# Fitting an antibody to a bacterial alpha/beta fold hydrolase

How can an antibody grip a surface that mixes acidic side chains, nonpolar patches and exposed backbone? Each asks for different chemistry, and burying a polar group without a partner is usually costly. This site, on a bacterial alpha/beta fold hydrolase, has all three.

Target sequence: MKEKVVVDKAISLYTESFGDPAHEPIILIMGAMSSAVWWPDEFCSQLAKMGRYVIRYDHRDTGKSTSYEPGQAPYSVEELADDVVRVIDGYGLEAALLQS

Starting antibody variable domains: VH: EVQLVQSGRGLVRPGGSLRLSCAASGFFMIIQSMSWVRQGPGMGLEWVSTINRKGTKTYYVDSVKGRFTISRDNSKDTLFLHMTSLRAEDTAVYYCAKLMVTGLGHRFFVSWGQGTLVTVSS VL: DIVMTQSPSTLSASVGDRVTITCRASQSISDYLAWYQQKPGKAPKLLMYKASTLYTGVPSRFSGSGSGTEFTLTISSLQTDDFATYYCQKAIGNLLTFGPGTKVEIK

This is the structural model for those sequences.
């Protein structure tokens, strides 16, 4: 497991990668309001052993990513796609699968 | 579900022009490099062209350079192939394909459109 | 440019047979090779990449081996669904050349 912080202006996204960069990259997207889409280390490691380059990231207002005061968050649900693109750009990837 | 839906068949005379389209659904096209691959009647597969995620880099097989232009409109999740100066040898089924690229540069095709038959005939 | 070749061009086999298809590159391509299956009238389907990494949903009877200039695709016990044409593809660089194909036919 490797850590990387992707920074784009005022947005800081904490990421973790698992497995071999020579494998198909897959980005795991955590649901903003649901623990049912939580991606534990064991799952990420098993997916990597099955032949994936696995990247997960903390959504804004979670974990080690940029957080805001209540009612001050400058993003909408539509802006979730922009954060995925930030992660892809930060890893220098030319393609990726998404899993939510 | 990932889907790539291509434009309908084209019939064109030698020297003519045609633009193929390929619409993506189930993913954001900006996260993918995209390609065109063709197959002549009774022939094998031939890679034709590739475009990177942001549309800033394009690549072509030598036989189509100067005649074909690959482009994309990421706001509409659509890929295009503009073909000019068409020849009989360009007769083929044209597939759009999602090009996966690993962090170490392995490039392979993971999803394909249904194919578009292009017939170049006098 | 790197030329990709395949052998045999056509192979006749029966259900249950072990089938081996060879792909050769004119220069070393390390493990940068993908394999595809195509049935008549259908788009190709990815079987594996990185010479031997099986793609999601592909049956375990398919396996790949090799590196450098010589690669093999093996079907351990041929099934009726496996009668198709198989293509290798150079997966390195910006020119994504396919091999000419190997047709697997019912005997």
């Amino acid at each position: 497991m490797k850590e990387k912080v992707v920074v784009d202006k005022a947005i800081s996204l904490y990421t973790e990668s698992f497995g071999d960069p020579a494998h198909e990259p897959i980005i795991l997207i955590m649901g903003a309001m649901s623990s049912a889409v939580w991606w534990p280390d064991e799952f990420c490691s098993q997916l990597a052993k099955m032949g994936r380059y696995v990247i997960r990231y903390d959504h804004r207002d979670t974990g080690k990513s940029t957080s805001y005061e209540p009612g001050q968050a400058p993003y909408s649900v539509e802006e979730l796609a922009d954060d995925v693109v930030r992660v892809i750009d930060g890893y220098g990837l030319e393609a990726a699968l998404l899993q939510s | 579900e990932v889907q790539l839906v291509q434009s309908g068949r084209g019939l064109v005379r030698p020297g003519g022009s045609l633009r193929l389209s390929c619409a993506a659904s189930g993913f954001f096209m900006i996260i993918q490099s995209m390609s065109w691959v063709r197959q002549g009647p009774g022939m094998g597969l031939e890679w034709v062209s590739t475009i990177n995620r942001k549309g800033t880099k394009t690549y072509y097989v030598d036989s189509v350079k100067g005649r074909f232009t690959i482009s994309r409109d990421n706001s509409k999740d659509t890929l295009f192939l503009h073909m000019t100066s068409l020849r009989a040898e360009d007769t083929a089924v044209y597939y759009c394909a999602k090009l996966m690229v690993t962090g170490l540069g392995h490039r392979f095709f993971v999803s394909w459109g249904q194919g578009t038959l292009v017939t170049v005939s006098s | 440019d790197i030329v990709m070749t395949q052998s045999p061009s056509t192979l006749s086999a029966s259900v249950g047979d072990r089938v081996t298809i060879t792909c050769r590159a004119s220069q070393s391509i390390s493990d940068y090779l993908a394999w595809y299956q195509q049935k008549p009238g259908k788009a190709p389907k990815l079987l594996m990449y990185k010479a031997s990494t099986l793609y999601t949903g592909v049956p375990s009877r398919f396996s790949g081996s090799g590196s450098g200039t010589e690669f093999t695709l093996t079907i351990s016990s041929l099934q009726t669904d496996d009668f198709a044409t198989y293509y290798c593809q150079k997966a390195i660089g910006n020119l994504l050349t396919f091999g000419p194909g190997t047709k697997v036919e019912i005997k």

Every structure and binding effect described here is a computed prediction, not a measurement. Numbering is sequential along each chain. Each trial mutates the working design, the best so far, and is compared with it.

## Trial 1: heavy-chain Q32V and H106Y

Heavy-chain Q32 hydrogen-bonds to the backbone of target A96, while H106 only grazes target A22. Do Q32V and H106Y damage binding?

They don't; predicted binding improves, and both join the working design. V32 rests against target A95, Y106 packs on A22, and heavy-chain T102 gains a hydrogen bond to the A22 backbone. Covering these alanines plausibly outweighs the lost glutamine bond, though neither mutation can be credited alone.

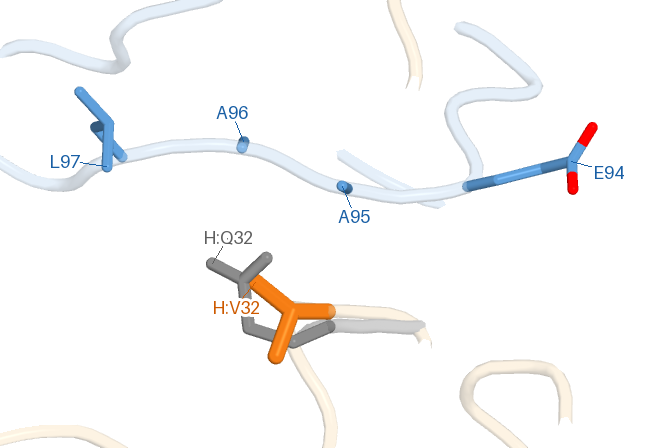
Heavy-chain Q32V near target E94, A95, A96 and L97, with the old side chain gray, the new one orange and target residues blue. Dashes in these pictures mark polar contacts in a single prediction; some don't hold up in repeat predictions, and the text doesn't count them.

## Trial 2: heavy-chain G103A

Heavy-chain G103 makes a backbone-to-backbone hydrogen bond with target P21. What does G103A do to affinity?

It raises predicted affinity and is carried forward. A103 keeps the bond and adds packing against target P21 and Y53, although heavy-chain T102 loses its new hydrogen bond. The methyl group probably fills space between the two rings and may also stiffen the loop.

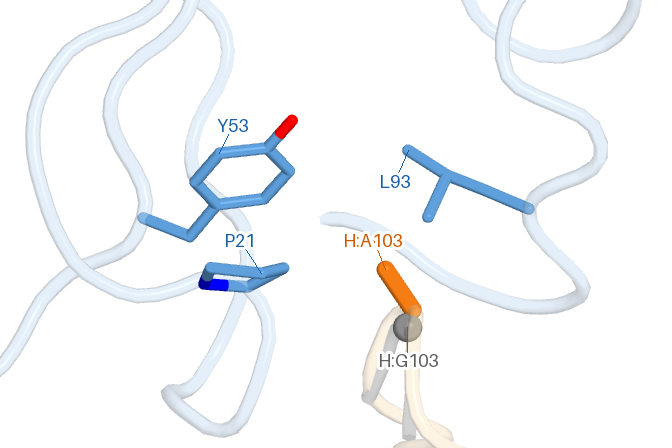
Heavy-chain G103A beside target P21, Y53 and L93.

## Trial 3: heavy-chain I31V and V110N

Heavy-chain I31 lies against target I88 and L98 and pairs its backbone with that of A96. Heavy-chain V110 brushes target E24. Would the I31V and V110N variant be preferred over the working design?

Yes, it is predicted to bind better and becomes the working design. V31 preserves the isoleucine's contacts, and N110 hydrogen-bonds to E24. Heavy-chain F108 now packs on E24, while heavy-chain M100 loses touch with target P25. An amide likely suits the carboxylate better than valine does, but the two mutations are not separated.

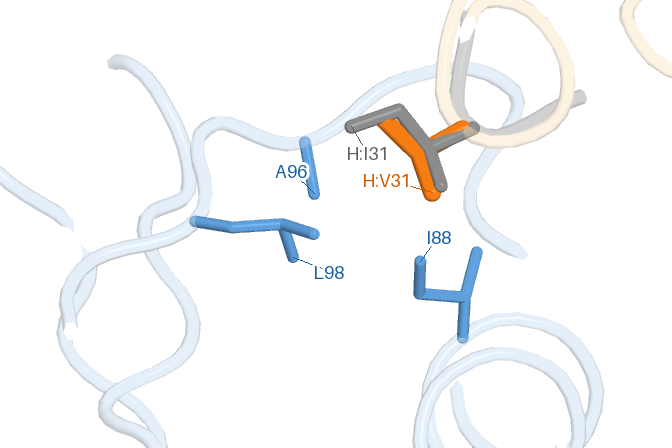
Heavy-chain I31V beside target I88, A96 and L98.

## Trial 4: heavy-chain V32Q and Y106E

Heavy-chain V32 covers target A95, and Y106 covers target A22. Does the V32Q and Y106E variant retain less affinity than the working design?

Yes, it is expected to retain less and is dropped. Q32 recovers its bond to the target A96 backbone and heavy-chain M100 regains target P25, but the A95 contact goes and E106 hardly reaches A22. This supports the inference that covering the alanines matters, without showing which matters more.

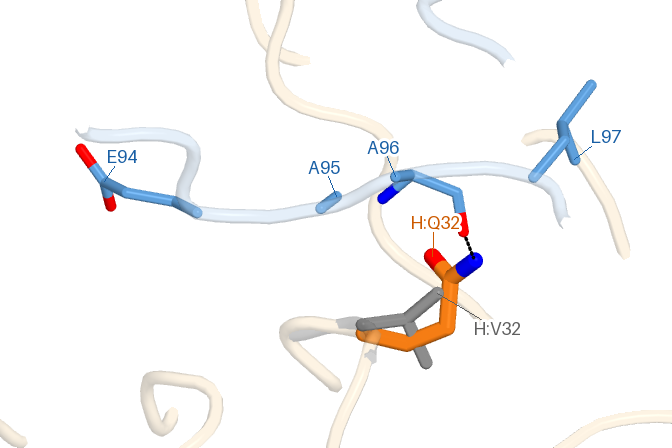
Heavy-chain V32Q near target E94, A95, A96 and L97.

## Trial 5: heavy-chain T102V and Y106F

Heavy-chain T102 sits against target A22 and H23, and Y106 against A22. Is the effect of T102V and Y106F on affinity positive, negative or null?

The predicted effect is strongly negative, so neither is kept. The variant has no reliable bound structure to inspect. Both mutations remove a hydroxyl while roughly preserving shape, suggesting that at least one hydroxyl matters.

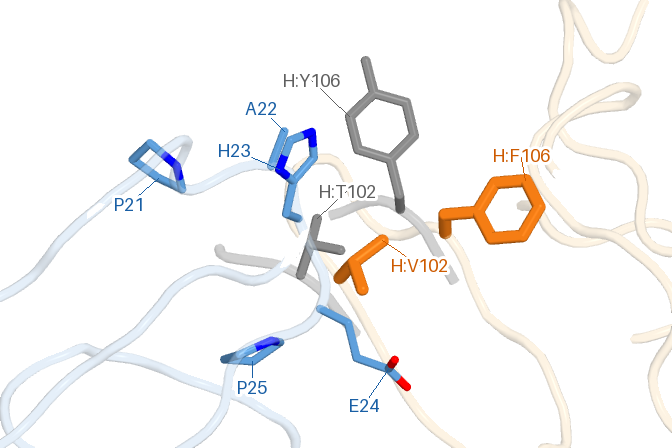
Heavy-chain T102V and Y106F by target residues P21 to P25.

## Trial 6: heavy-chain V31L and light-chain Y49Q

Heavy-chain V31 touches target I88 and L98 and bonds to the A96 backbone. Light-chain Y49, a framework residue, packs on target H23 and hydrogen-bonds to the E24 backbone. Do V31L and Y49Q leave the target bound more firmly?

No, far less firmly in the prediction, and both are discarded. L31 keeps the valine's contacts, and heavy-chain F28 gains one with target L98. Q49 gives up both tyrosine contacts for a bond to the target A22 backbone. The lost ring is the likelier cause, though leucine may contribute.

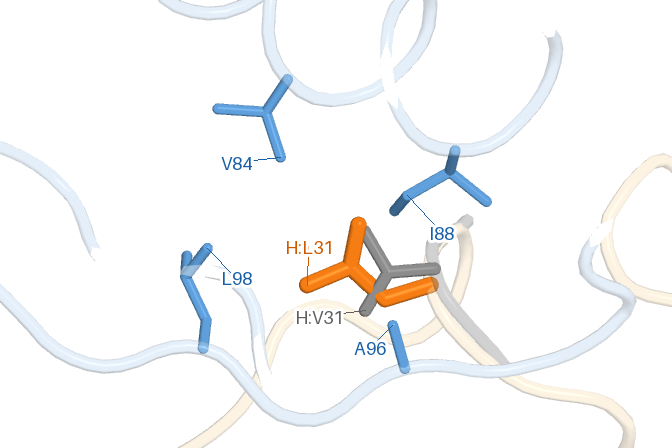
Heavy-chain V31L among target V84, I88, A96 and L98.

## Trial 7: heavy-chain V101L and N110K

Heavy-chain V101 leans on target E94, and N110 hydrogen-bonds to target E24. Do V101L and N110K damage binding?

They do; predicted binding suffers badly, and the working design stands. Lysine might seem a natural partner for glutamate, but no dependable arrangement of the complex emerges. Either longer side chain could crowd the interface, and there are no contacts to settle the matter.

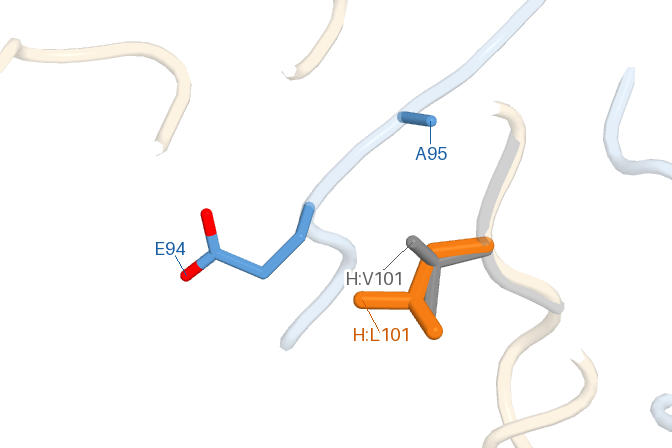
Heavy-chain V101L beside target E94 and A95.

## Trial 8: heavy-chain F108Y

Heavy-chain F108 packs against target E24. What does F108Y do to affinity?

It leaves predicted affinity about unchanged and is not adopted. Y108 keeps the packing and hydrogen-bonds to E24, but heavy-chain N110 loses its own bond to that residue. One donor apparently replaces another for no net gain.

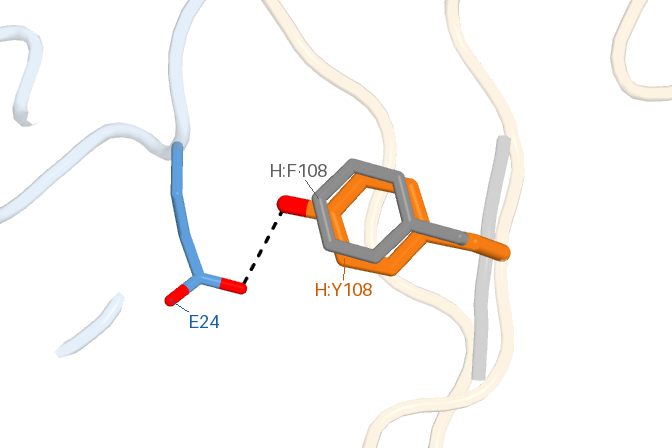
Heavy-chain F108Y next to target E24.

## Trial 9: heavy-chain T102S

Heavy-chain T102 contacts target A22 and H23. Would the T102S variant be preferred over the working design?

No; neither is predicted to bind appreciably better, so threonine stays. S102 still packs on A22 and hydrogen-bonds to its backbone, but loses H23. The new bond seems to compensate for the missing methyl group.

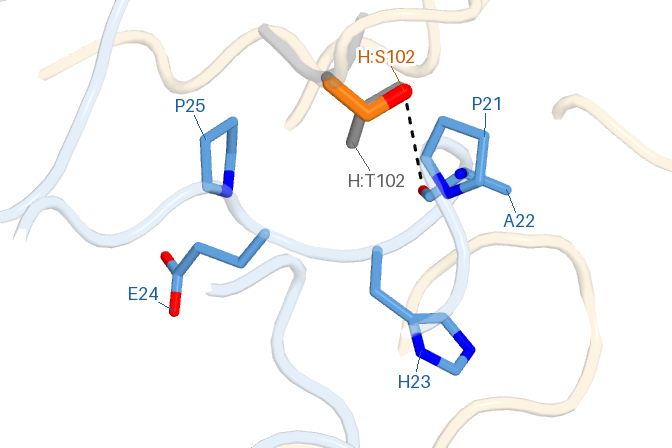
Heavy-chain T102S along target residues P21 to P25.

## Trial 10: heavy-chain Y106F and R107P

Heavy-chain Y106 rests on target A22, and R107 forms a salt bridge with target E94. Does the Y106F and R107P variant retain less affinity?

Yes, much less by prediction, and it is set aside. Neither new residue holds a steady target contact. Heavy-chain S33 also loses its hydrogen bonds to the E94 backbone, while light-chain T56 gains one to the backbone of target M50. Proline may distort the loop and shift the antibody, but Y106F also appears in trial 5 and could share the blame.

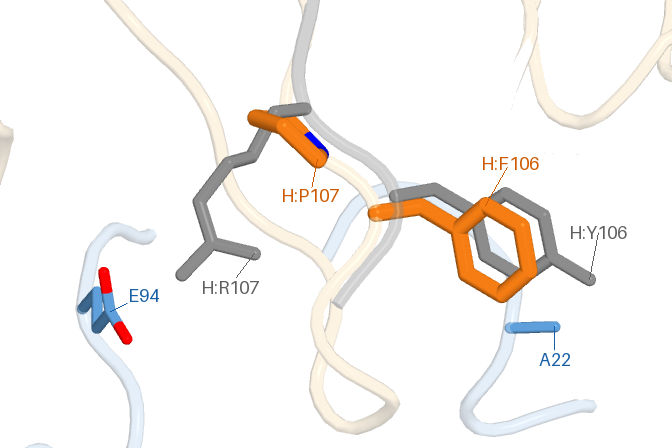
Heavy-chain Y106F and R107P near target A22 and E94.

## Trial 11: heavy-chain I30R and T102S

Heavy-chain I30 skims target V85, and T102 meets target A22 and H23. Is the effect of I30R and T102S positive, negative or null?

It is computed to be roughly null, and neither is kept. R30 forms a salt bridge with target D82, and S102 behaves as before. Since T102S alone is neutral, the bridge seems to add little, perhaps because water competes for charges at the interface's edge.

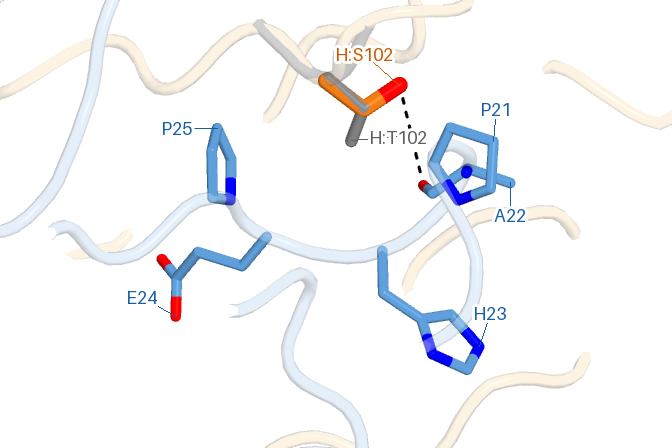
Heavy-chain T102S near target residues P21 to P25.

## Trial 12: heavy-chain S33H and T102I

Heavy-chain S33 uses both backbone and side chain to hydrogen-bond with the target E94 backbone. Heavy-chain T102 lies on target A22 and H23. Do S33H and T102I leave the target bound more firmly?

No, modelled binding is much weaker, and the variant is rejected. It cannot be placed on the target with confidence. Histidine may be too bulky for the serine's place, and isoleucine, like valine earlier, removes the hydroxyl at 102. Either could be responsible.

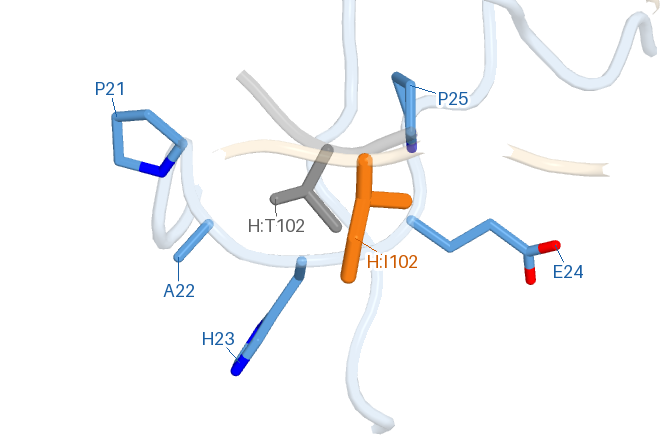
Heavy-chain T102I beside target residues P21 to P25.

## Trial 13: heavy-chain T102S and R107K

Heavy-chain T102 touches target A22 and H23, while R107 pairs with the charge of target E94. Do T102S and R107K damage binding?

They don't; predicted binding holds about steady, and the working design is unchanged. S102 again bonds to the A22 backbone, and K107 makes only glancing contact with E94. The salt bridge therefore looks dispensable, at least while a positive charge remains, and its loss alone probably does not explain trial 10.

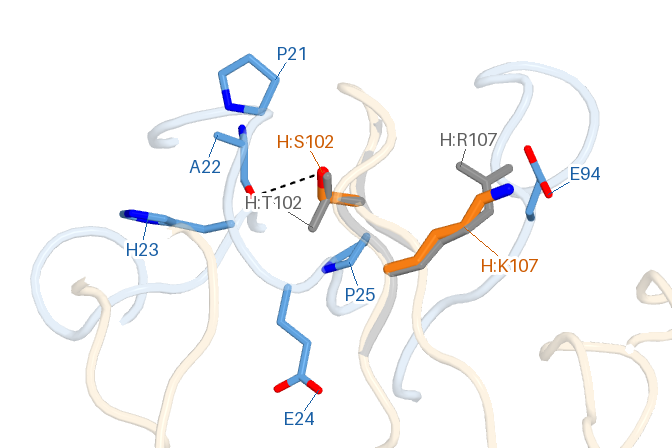
Heavy-chain T102S and R107K with target residues P21 to P25 and E94.

## Trial 14: heavy-chain K54F

Heavy-chain K54 forms a salt bridge with D89, on a target helix. What does K54F do to affinity?

It sharply lowers predicted affinity, so lysine stays. No trustworthy bound structure results, but this single mutation pins the loss on position 54. Phenylalanine likely costs the charge pairing and puts a bulky nonpolar ring beside a carboxylate.

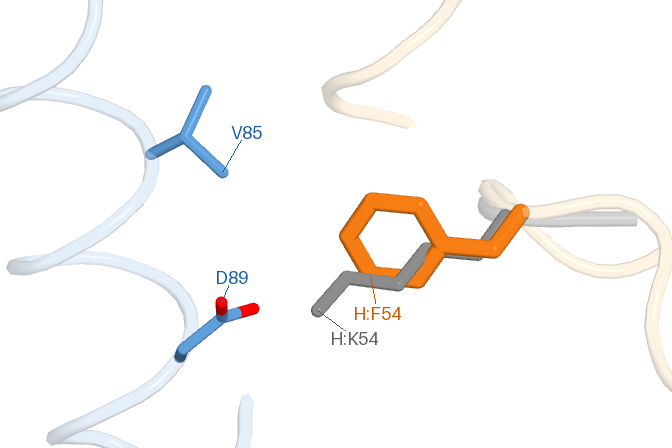
Heavy-chain K54F laid onto the working design's pose, near target V85 and D89.

## Trial 15: heavy-chain L104M

Heavy-chain L104 lies across target P21 and A22. Would the L104M variant be preferred?

No; the two are expected to bind about equally, and leucine remains. M104 covers the same residues and adds a backbone-to-backbone hydrogen bond with P21, without evident benefit. Either nonpolar side chain seems adequate here.

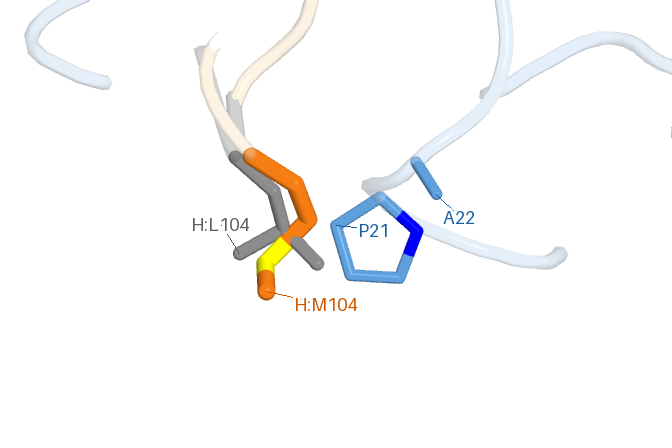
Heavy-chain L104M against target P21 and A22.

## Trial 16: heavy-chain M29L and T102S

Heavy-chain M29 has no persistent target contact, while T102 packs on target A22 and H23. Does the M29L and T102S variant retain less affinity?

No, it is predicted to retain about the same, and neither mutation is adopted. L29 also stays off the target, and S102 again trades H23 for a bond to the A22 backbone. A conservative swap outside the interface probably has little to alter.

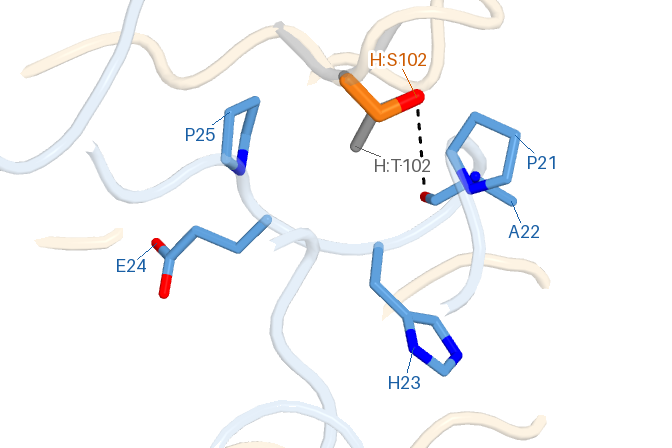
Heavy-chain T102S facing target residues P21 to P25.

## What this target wants from a binder

The best design comes from trial 3 and carries heavy-chain I31V, Q32V, G103A, H106Y and V110N. It is predicted to bind far better than the starting antibody, with a confidently modelled interface.

Final sequence: VH: EVQLVQSGRGLVRPGGSLRLSCAASGFFMIVVSMSWVRQGPGMGLEWVSTINRKGTKTYYVDSVKGRFTISRDNSKDTLFLHMTSLRAEDTAVYYCAKLMVTALGYRFFNSWGQGTLVTVSS VL: DIVMTQSPSTLSASVGDRVTITCRASQSISDYLAWYQQKPGKAPKLLMYKASTLYTGVPSRFSGSGSGTEFTLTISSLQTDDFATYYCQKAIGNLLTFGPGTKVEIK

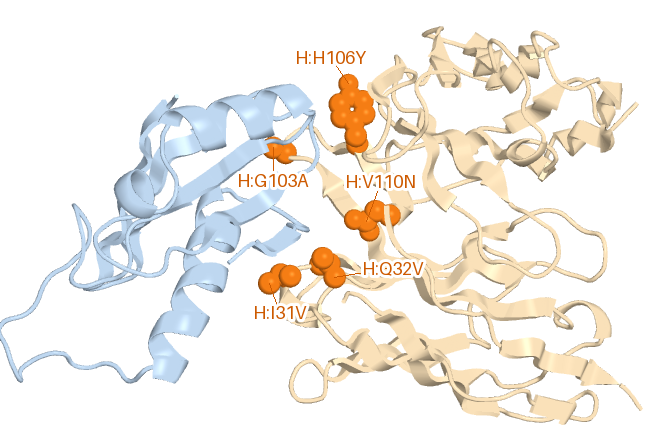
The final complex, with the target pale blue, the antibody pale orange and side chains that differ from the start as orange spheres.

The predictions favor close cover of the target's nonpolar surface. On the heavy chain, that means V31 against target I88 and L98, V32 on A95, M100 along A95 to L97, and A103 against P21 and Y53. Leucine or methionine serves at heavy-chain 104, and tyrosine at 106 covers target A22.

They also favor polar partners for the target's acids and backbone. Heavy-chain R53 and K54 pair with target D89, with K54 supported by a direct test. Target E24 takes a hydrogen bond from heavy-chain N110, beside an aromatic ring at 108. Heavy-chain S33 and light-chain Y49 bond to target backbone, and heavy-chain 102 accepts threonine or serine, both small and hydroxyl-bearing.

The predictions most clearly disfavor phenylalanine at heavy-chain 54. With less certainty, because these mutations come in pairs, they disfavor hydroxyl loss at heavy-chain 102 or 106, longer side chains at 33, 101 or 110, proline at 107, and loss of the light-chain Y49 ring. An added hydrogen bond or salt bridge does not by itself improve predicted binding, particularly when it displaces an existing contact.